The target was the DUF6894 domain-containing protein from the Rhizobium/Agrobacterium group.

Target sequence: MPHYFFHLITADGTERDDEGINFPDLEKAKADAQSSLSEMASDDMAGGRATKYKGVEIADSQGNVVAKVNVNNSVN

Starting nanobody, numbered sequentially along the chain: QVQLVESGGGLVRTGGSLRLSCAASGSTFPILYAKWYRQAPGLQREWIATIWKGYSPRYASSVEGRFTGSRENEETVYLYLNNLEPEDTAVYYCEVRAAASPETYWGQGTQVTVSS

This is the structural model for those sequences.
């Protein structure tokens, strides 16, 4: 099962994922990253904080960035 | 079948400490994140912390500096409750999402009671 690393991109910089997670494929990894970003942003709003999350860079075991998932905050 | 077990609650005095644990058993999936909530009687459930696999934990301002989350392994997350106050009295719940699953799981909750 492919192993992916989910590096969190924030306003203050990147929080690296040094452990990674196995997913069946990249599309599953992207979907999980997107759902997780939405949940984190929702928590910040509930806590009275400005969201600082911008997205996730998904890297493979060789360190290559194979996808980027952005926080798609709805804009008016 | 994933079974979520919350534990570590109890009765402590003001200023005391507890360690809550959230363990997902019966699954080959690692915990992607664990969120901690608490609910006092008659109140809405309150988000208090998120512990993500590999990232820095996030906290509500009401508990920041007193509560510390950490990840023990792929199936177990801890929440350390320090300097407890009577207003921290609540049932504490863990909501987890395992990797490769769109569903989240909740435990029965663990009671934390802080006496004067």
């Amino acid at each position: 099962m492919p192993h992916y690393f989910f590096h969190l991109i924030t306003a203050d910089g990147t929080e690296r994922d040094d452990e990674g997670i196995n997913f069946p494929d990249l599309e599953k990894a992207k979907a999980d990253a997107q759902s997780s970003l939405s949940e984190m942003a929702s928590d910040d709003m509930a806590g009275g904080r400005a969201t600082k999350y911008k997205g996730v860079e998904i890297a493979d075991s060789q360190g290559n960035v194979v996808a980027k998932v952005n926080v798609n905050n709805s804009v008016n | 079948q994933v079974q979520l077990v919350e534990s570590g609650g109890g009765l402590v005095r003001t200023g005391g400490s507890l360690r809550l644990s959230c363990a997902a058993s019966g699954s080959t999936f690692p915990i992607l994140y664990a969120k901690w909530y608490r609910q006092a009687p008659g109140l809405q459930r309150e988000w208090i912390a998120t512990i993500w696999k590999g990232y820095s934990p996030r906290y509500a301002s009401s508990v920041e500096g007193r509560f510390t989350g950490s990840r023990e392994n792929e199936e177990t997350v801890y929440l350390y409750l320090n300097n407890l106050e009577p207003e921290d009295t609540a049932v504490y719940y863990c909501e987890v999402r395992a990797a490769a699953s769109p569903e989240t799981y909740w435990g029965q909750g663990t009671q934390v009671t802080v006496s004067s």

All structures and effects described here were computed, and none was measured by experiment.

The first variant combined p.Arg97Leu and p.Ser101Leu in CDR3 and was expected to hurt binding. Arg97 had formed a salt bridge with target Asp32 and a hydrogen bond to target Ser36, whereas Ser101 had no stable contact. Leucine can supply neither bond, but the variant could not be placed reliably, so the cause stayed uncertain. The starting design remained the template.

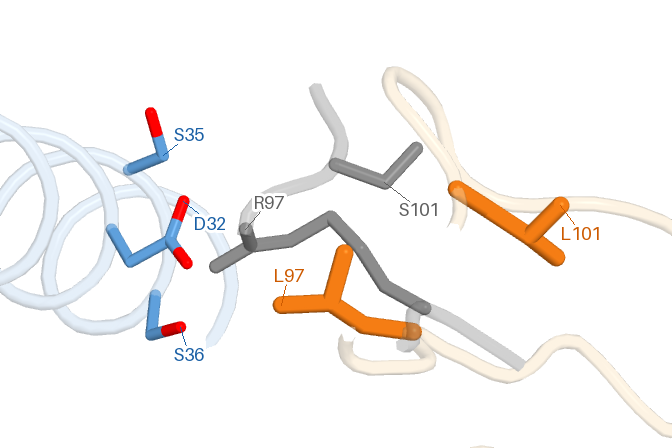
p.Arg97Leu and p.Ser101Leu overlaid on the earlier pose, with old side chains gray, new ones orange, and target Asp32, Ser35 and Ser36 blue. Here and below, any dashes link polar atoms that lie close in one sampled model; the description keeps to bonds found in a majority of the models.

Together, p.Lys53Gln and p.Gly54Val in CDR2 and p.Ala99Ile in CDR3 were expected to help greatly. Gln53 gave up lysine's salt bridge to target Glu19 but stayed against target Ile21. Gly54 had only grazed the target, whereas Val54 rested on its Phe6, Asp17 and Ile21, and Ile99 reached target Phe23 as well as Ile21. Fuller coverage of this hydrophobic patch probably outweighed the lost polar contacts. This variant became the template.

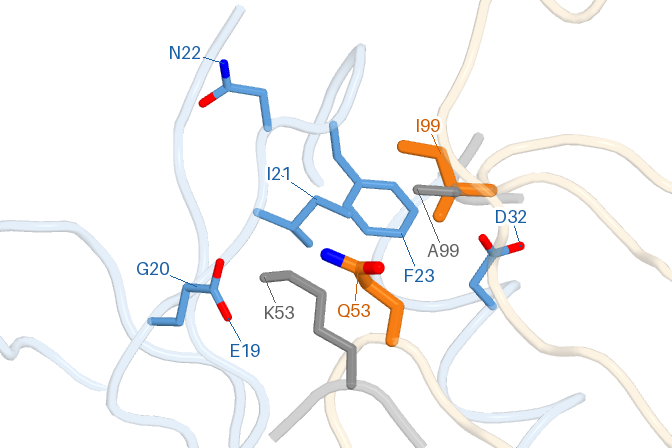
p.Ala99Ile and p.Lys53Gln near target Glu19, Ile21 and Phe23.

Next came p.Tyr33Asp in CDR1 with p.Val54Ala and p.Ser56Tyr in CDR2, a set expected to hurt. Tyr33 had lain against target Glu39, but aspartate, possibly repelled by the like charge, made no lasting contact. Ala54 scarcely reached the patch valine had covered. Tyr56 leaned on target Glu15, apparently without making up for those losses.

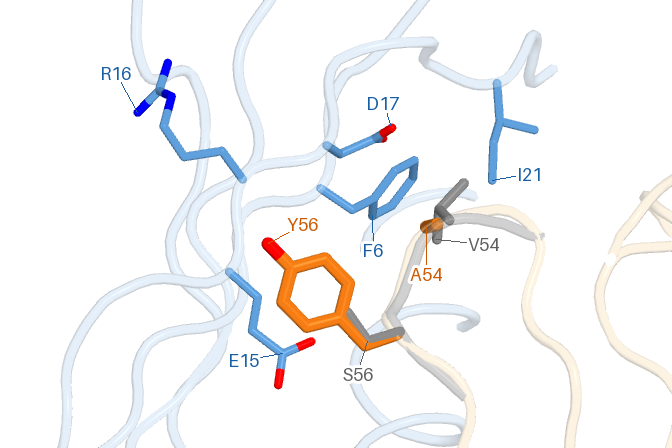
p.Val54Ala and p.Ser56Tyr beside target Phe6, Glu15, Asp17 and Ile21.

The CDR2 pair p.Tyr55Leu and p.Tyr59Val was expected to hurt. The Tyr55 ring had nestled among target Phe6, Leu8, Ser36, Met40 and Val56, and leucine retained only Met40. Val59 preserved the backbone hydrogen bond to target Arg49, so an underfilled pocket at position 55 seemed the likelier cause.

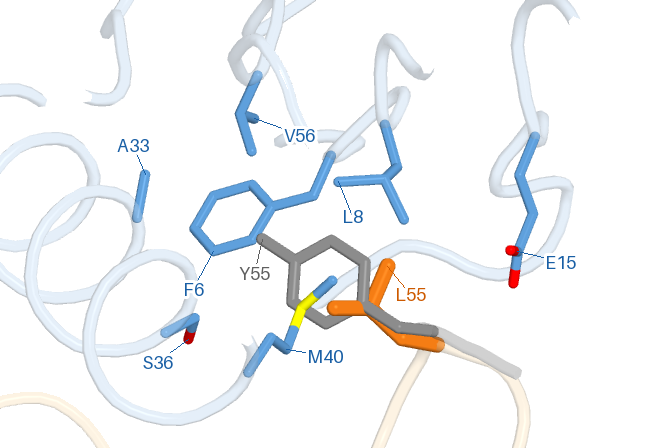
p.Tyr55Leu among target Phe6, Leu8, Ser36, Met40 and Val56.

Pairing p.Tyr55Leu with p.Ala100Gln in CDR3 was expected to hurt severely. Ala100 had sat against target Phe23, Pro24 and Lys28, its backbone bonded to target Asp32. Glutamine may have been too large there, compounding the loss of the ring, but no dependable binding mode emerged to show this.

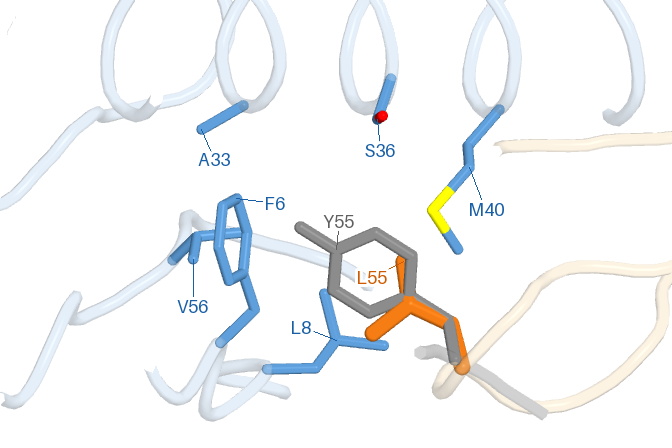
p.Tyr55Leu with target Phe6, Leu8, Met40 and Val56.

With p.Pro30Val in CDR1 and p.Arg58Thr in CDR2, little change was expected. Val30 drew back from target Ile21, and Thr58 lost arginine's salt bridge to target Glu15 and hydrogen bond to target Tyr53. The contacts did not explain why these losses were tolerated. The template was retained.

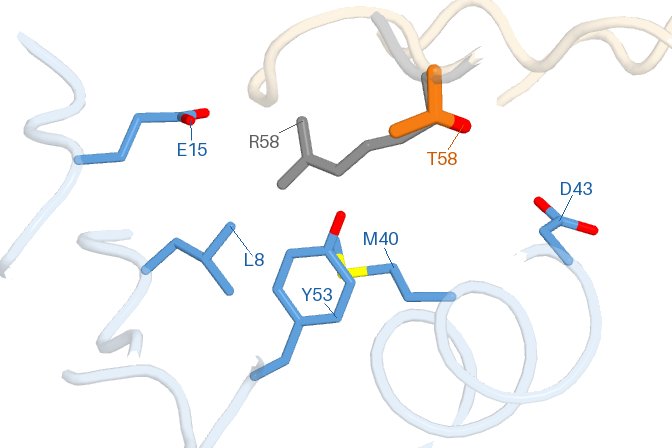
p.Arg58Thr near target Glu15, Asp43 and Tyr53.

A variant carrying p.Leu32Phe in CDR1 with p.Arg97Pro and p.Ser101Gly in CDR3 was expected to hurt badly. Leu32 had rested on target Asp32, which Ser101 only brushed, and Arg97 had bonded to target Ser35. No trustworthy complex was obtained. Proline restricts a backbone and glycine loosens it, so CDR3 may have changed shape.

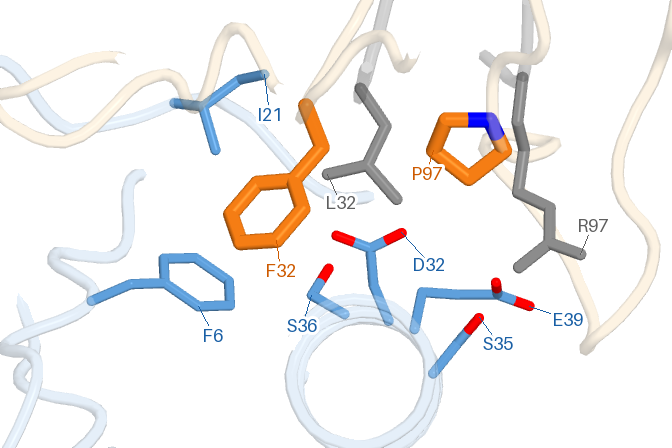
p.Leu32Phe and p.Arg97Pro near target Asp32, Ser35 and Ser36.

Although conservative, p.Lys35Arg in CDR1 and p.Ile99Val in CDR3 were together expected to hurt. Arg35 kept the salt bridges to target Glu39 and Asp43, and Val99 still met target Ile21 and Phe23. However, nanobody Leu32, Arg97 and Ala100 each lost a contact with the target's helical surface, suggesting a subtly poorer fit.

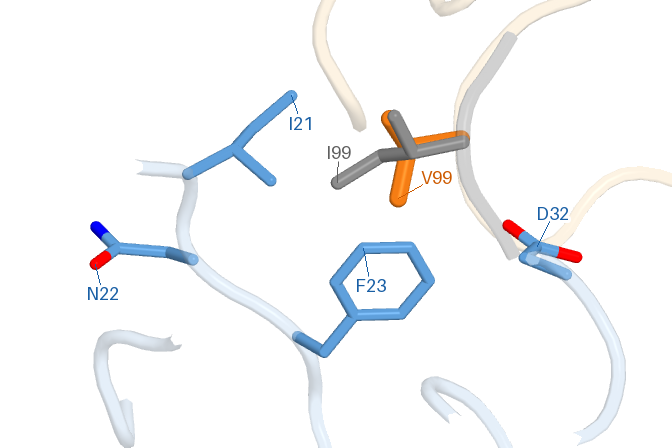
p.Ile99Val beside target Ile21 and Phe23.

Combining p.Tyr33Phe with p.Arg58Tyr was also expected to hurt. Phe33 lay against target Glu39 as tyrosine had. Tyr58 left target Glu15 and Tyr53 for Asp43, Asp44 and Arg49, forming a hydrogen bond to Asp44. This may have been a poor trade, though the missing hydroxyl at position 33 could also have mattered.

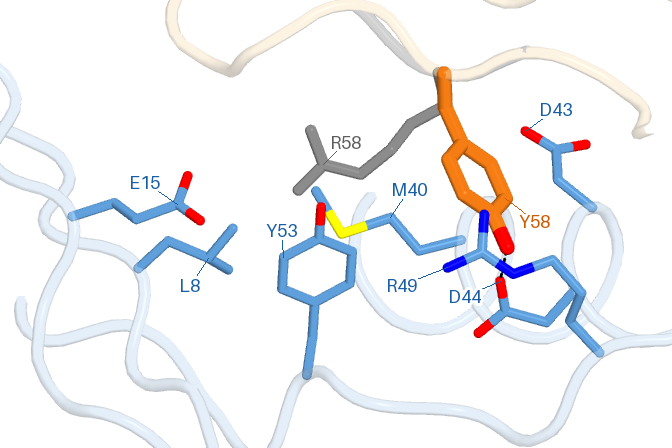
p.Arg58Tyr amid target Glu15, Asp43, Asp44, Arg49 and Tyr53.

The mutations p.Tyr55Phe and p.Tyr59Asn were expected to help. Phe55 kept all of tyrosine's pocket contacts while shedding a hydroxyl that was probably costly to bury. Asn59 added a side-chain hydrogen bond to target Arg49 alongside the backbone one. Either could have supplied the gain, and both passed into the new template.

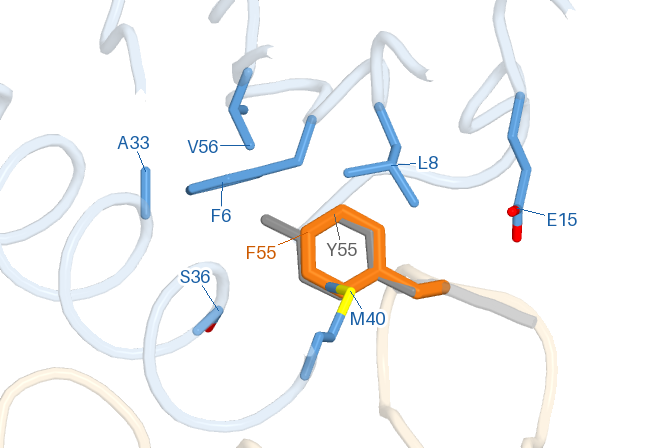
p.Tyr55Phe among target Phe6, Leu8, Ser36, Met40 and Val56.

Introducing p.Tyr33Arg and p.Arg97Lys was expected neither to help nor to hurt. Arg33 replaced ring packing on target Glu39 with a salt bridge, while Lys97, like arginine in this template, only skimmed target Asp32 and Ser35. Nanobody Thr50 lost its hydrogen bond to target Asp43, perhaps cancelling the benefit. Neither mutation was kept.

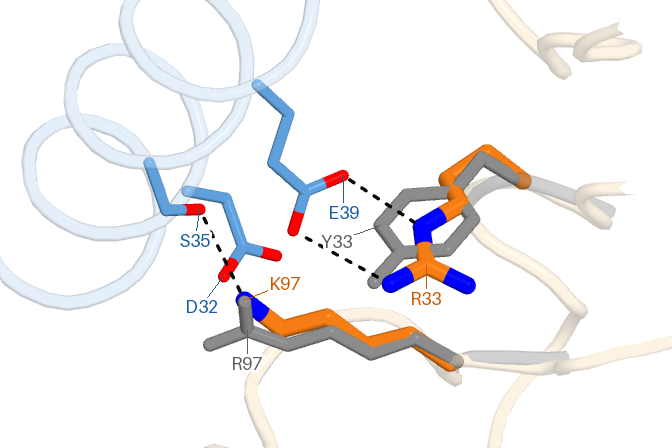
p.Arg97Lys and p.Tyr33Arg facing target Asp32, Ser35 and Glu39.

When p.Tyr33Phe was joined by p.Arg58Leu, the pair was expected to hurt greatly. Phe33 again held its place on target Glu39, but Leu58 lost the bonds to target Glu15 and Tyr53, and nanobody Asn59 lost its side-chain bond to target Arg49. Since threonine had been tolerated at position 58, a purely hydrophobic group in these polar surroundings may have mattered more than the lost charge.

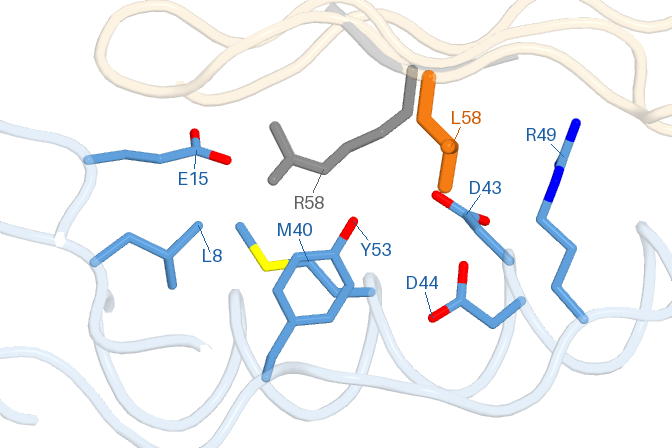
p.Arg58Leu near target Glu15, Asp43, Arg49 and Tyr53.

The triple mutation p.Lys35Arg, p.Ser56Gly and p.Arg58Leu was expected to hurt heavily. It altered the lysine that bridged target Glu39 and Asp43 and removed both side chains bonded to target Glu15. Disturbing the two acidic sites at once may have been too much, although the variant's position on the target was unresolved.

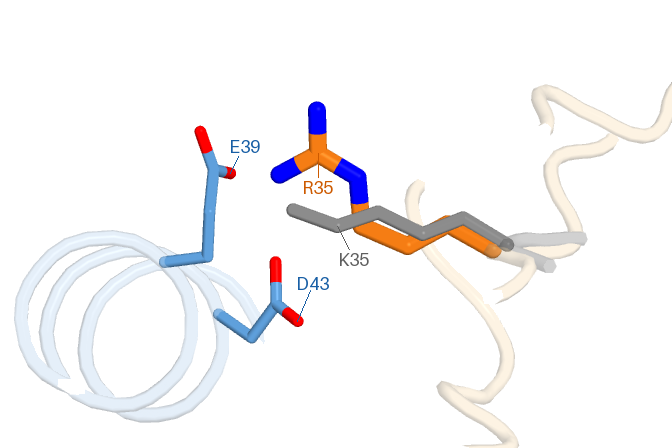
p.Lys35Arg overlaid on the earlier pose, with target Glu39 and Asp43.

In the next variant, p.Ser56Leu in CDR2 and p.Ala98Phe in CDR3 were expected to help. Leu56 kept the backbone hydrogen bond to target Glu15 and exchanged serine's side-chain bond for packing, presumably along the glutamate's aliphatic stem. Residue 98 had no persistent target contact before or after, so any contribution from it was probably indirect. This became the template.

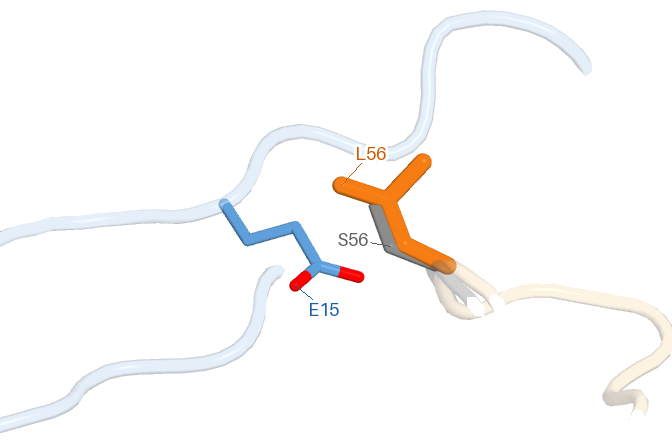
p.Ser56Leu beside target Glu15.

Making p.Leu56Ala together with p.Ile99Tyr was expected to hurt substantially. Ala56 lost both the backbone bond and the packing at target Glu15. Tyr99 still met target Ile21 and Phe23 and extended to Asp32, but nanobody Val54 came away from target Phe6 and Ile21. The larger ring may have displaced its neighbors on that patch.

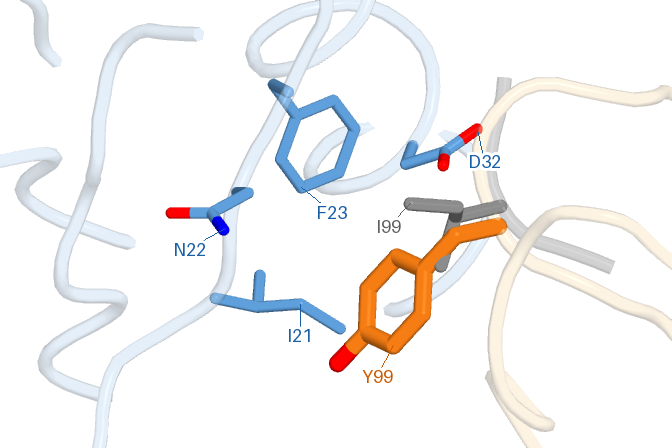
p.Ile99Tyr near target Ile21, Phe23 and Asp32.

The combination of p.Tyr33His, p.Lys35Tyr and p.Arg97Asn was expected to hurt sharply. In the template, Tyr33 lay on target Glu39, Lys35 paired with target Glu39 and Asp43, and Arg97 paired with target Asp32. Removing two positive charges opposite this acidic surface was a plausible cause, but the modelled complex was too uncertain to confirm it.

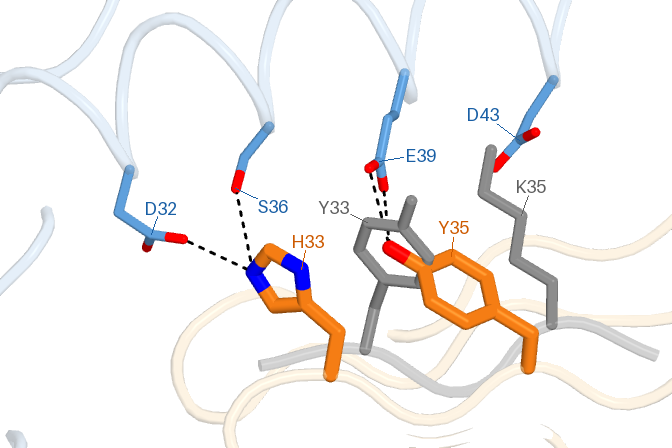
p.Lys35Tyr and p.Tyr33His with target Asp32, Glu39 and Asp43.

A variant with p.Leu32Tyr, p.Tyr33Lys and p.Ile99Phe was expected to hurt a great deal. Tyr32 gained a hydrogen bond to target Asp32, Lys33 formed a salt bridge to target Glu39, and Phe99 stayed on target Ile21 and Phe23. Yet nanobody Phe29 and Pro30 lost their hold on target Met1, Pro24 and Ile21, suggesting that the two new rings crowded CDR1 out of position.

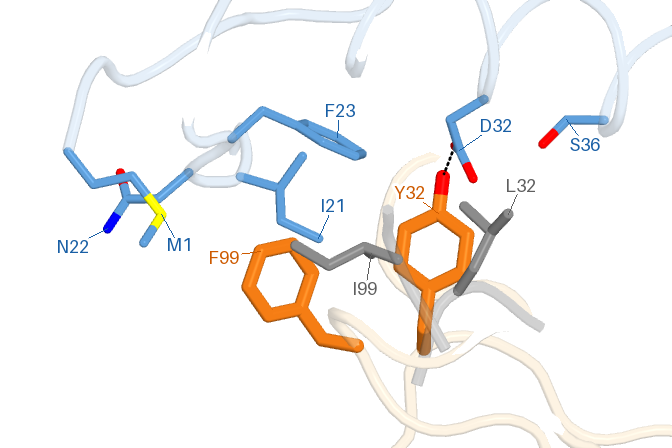
p.Ile99Phe and p.Leu32Tyr near target Ile21, Phe23 and Asp32.

The best design carried p.Lys53Gln, p.Gly54Val, p.Tyr55Phe, p.Ser56Leu, p.Tyr59Asn, p.Ala98Phe and p.Ala99Ile. It had a confidently modelled interface and was predicted to bind far better than the starting nanobody.

Final sequence: QVQLVESGGGLVRTGGSLRLSCAASGSTFPILYAKWYRQAPGLQREWIATIWQVFLPRNASSVEGRFTGSRENEETVYLYLNNLEPEDTAVYYCEVRFIASPETYWGQGTQVTVSS

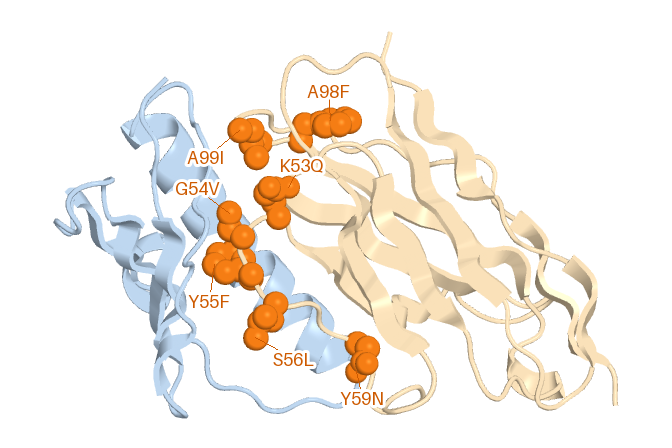
The final complex, with the target pale blue, the nanobody pale orange and side chains that differ from the start as orange spheres.

Because mutations always came in groups, the preference at any one position remained an inference. The predictions favored a nanobody that covered the target's hydrophobic surface with closely fitting side chains: Val54 and Ile99 around target Phe6, Ile21 and Phe23, and an aromatic ring at position 55, phenylalanine in the best design, in the pocket lined by target Phe6, Leu8, Met40 and Val56. They also favored positive charge opposite the acidic helical surface, with Lys35 at target Glu39 and Asp43 and arginine or lysine at position 97 near target Asp32. In CDR2, Leu56 against target Glu15, Arg58 bonded to target Glu15 and Tyr53, and Asn59 bonded to target Arg49 completed the preferred set.

The predictions argued against shrinking nanobody residues 54, 55, 56 or 99, placing rings at 32 or 99, replacing Lys35, removing the charge at 97, or putting leucine or tyrosine at 58. Added salt bridges and hydrogen bonds brought no predicted gain when the neighboring packing was disturbed.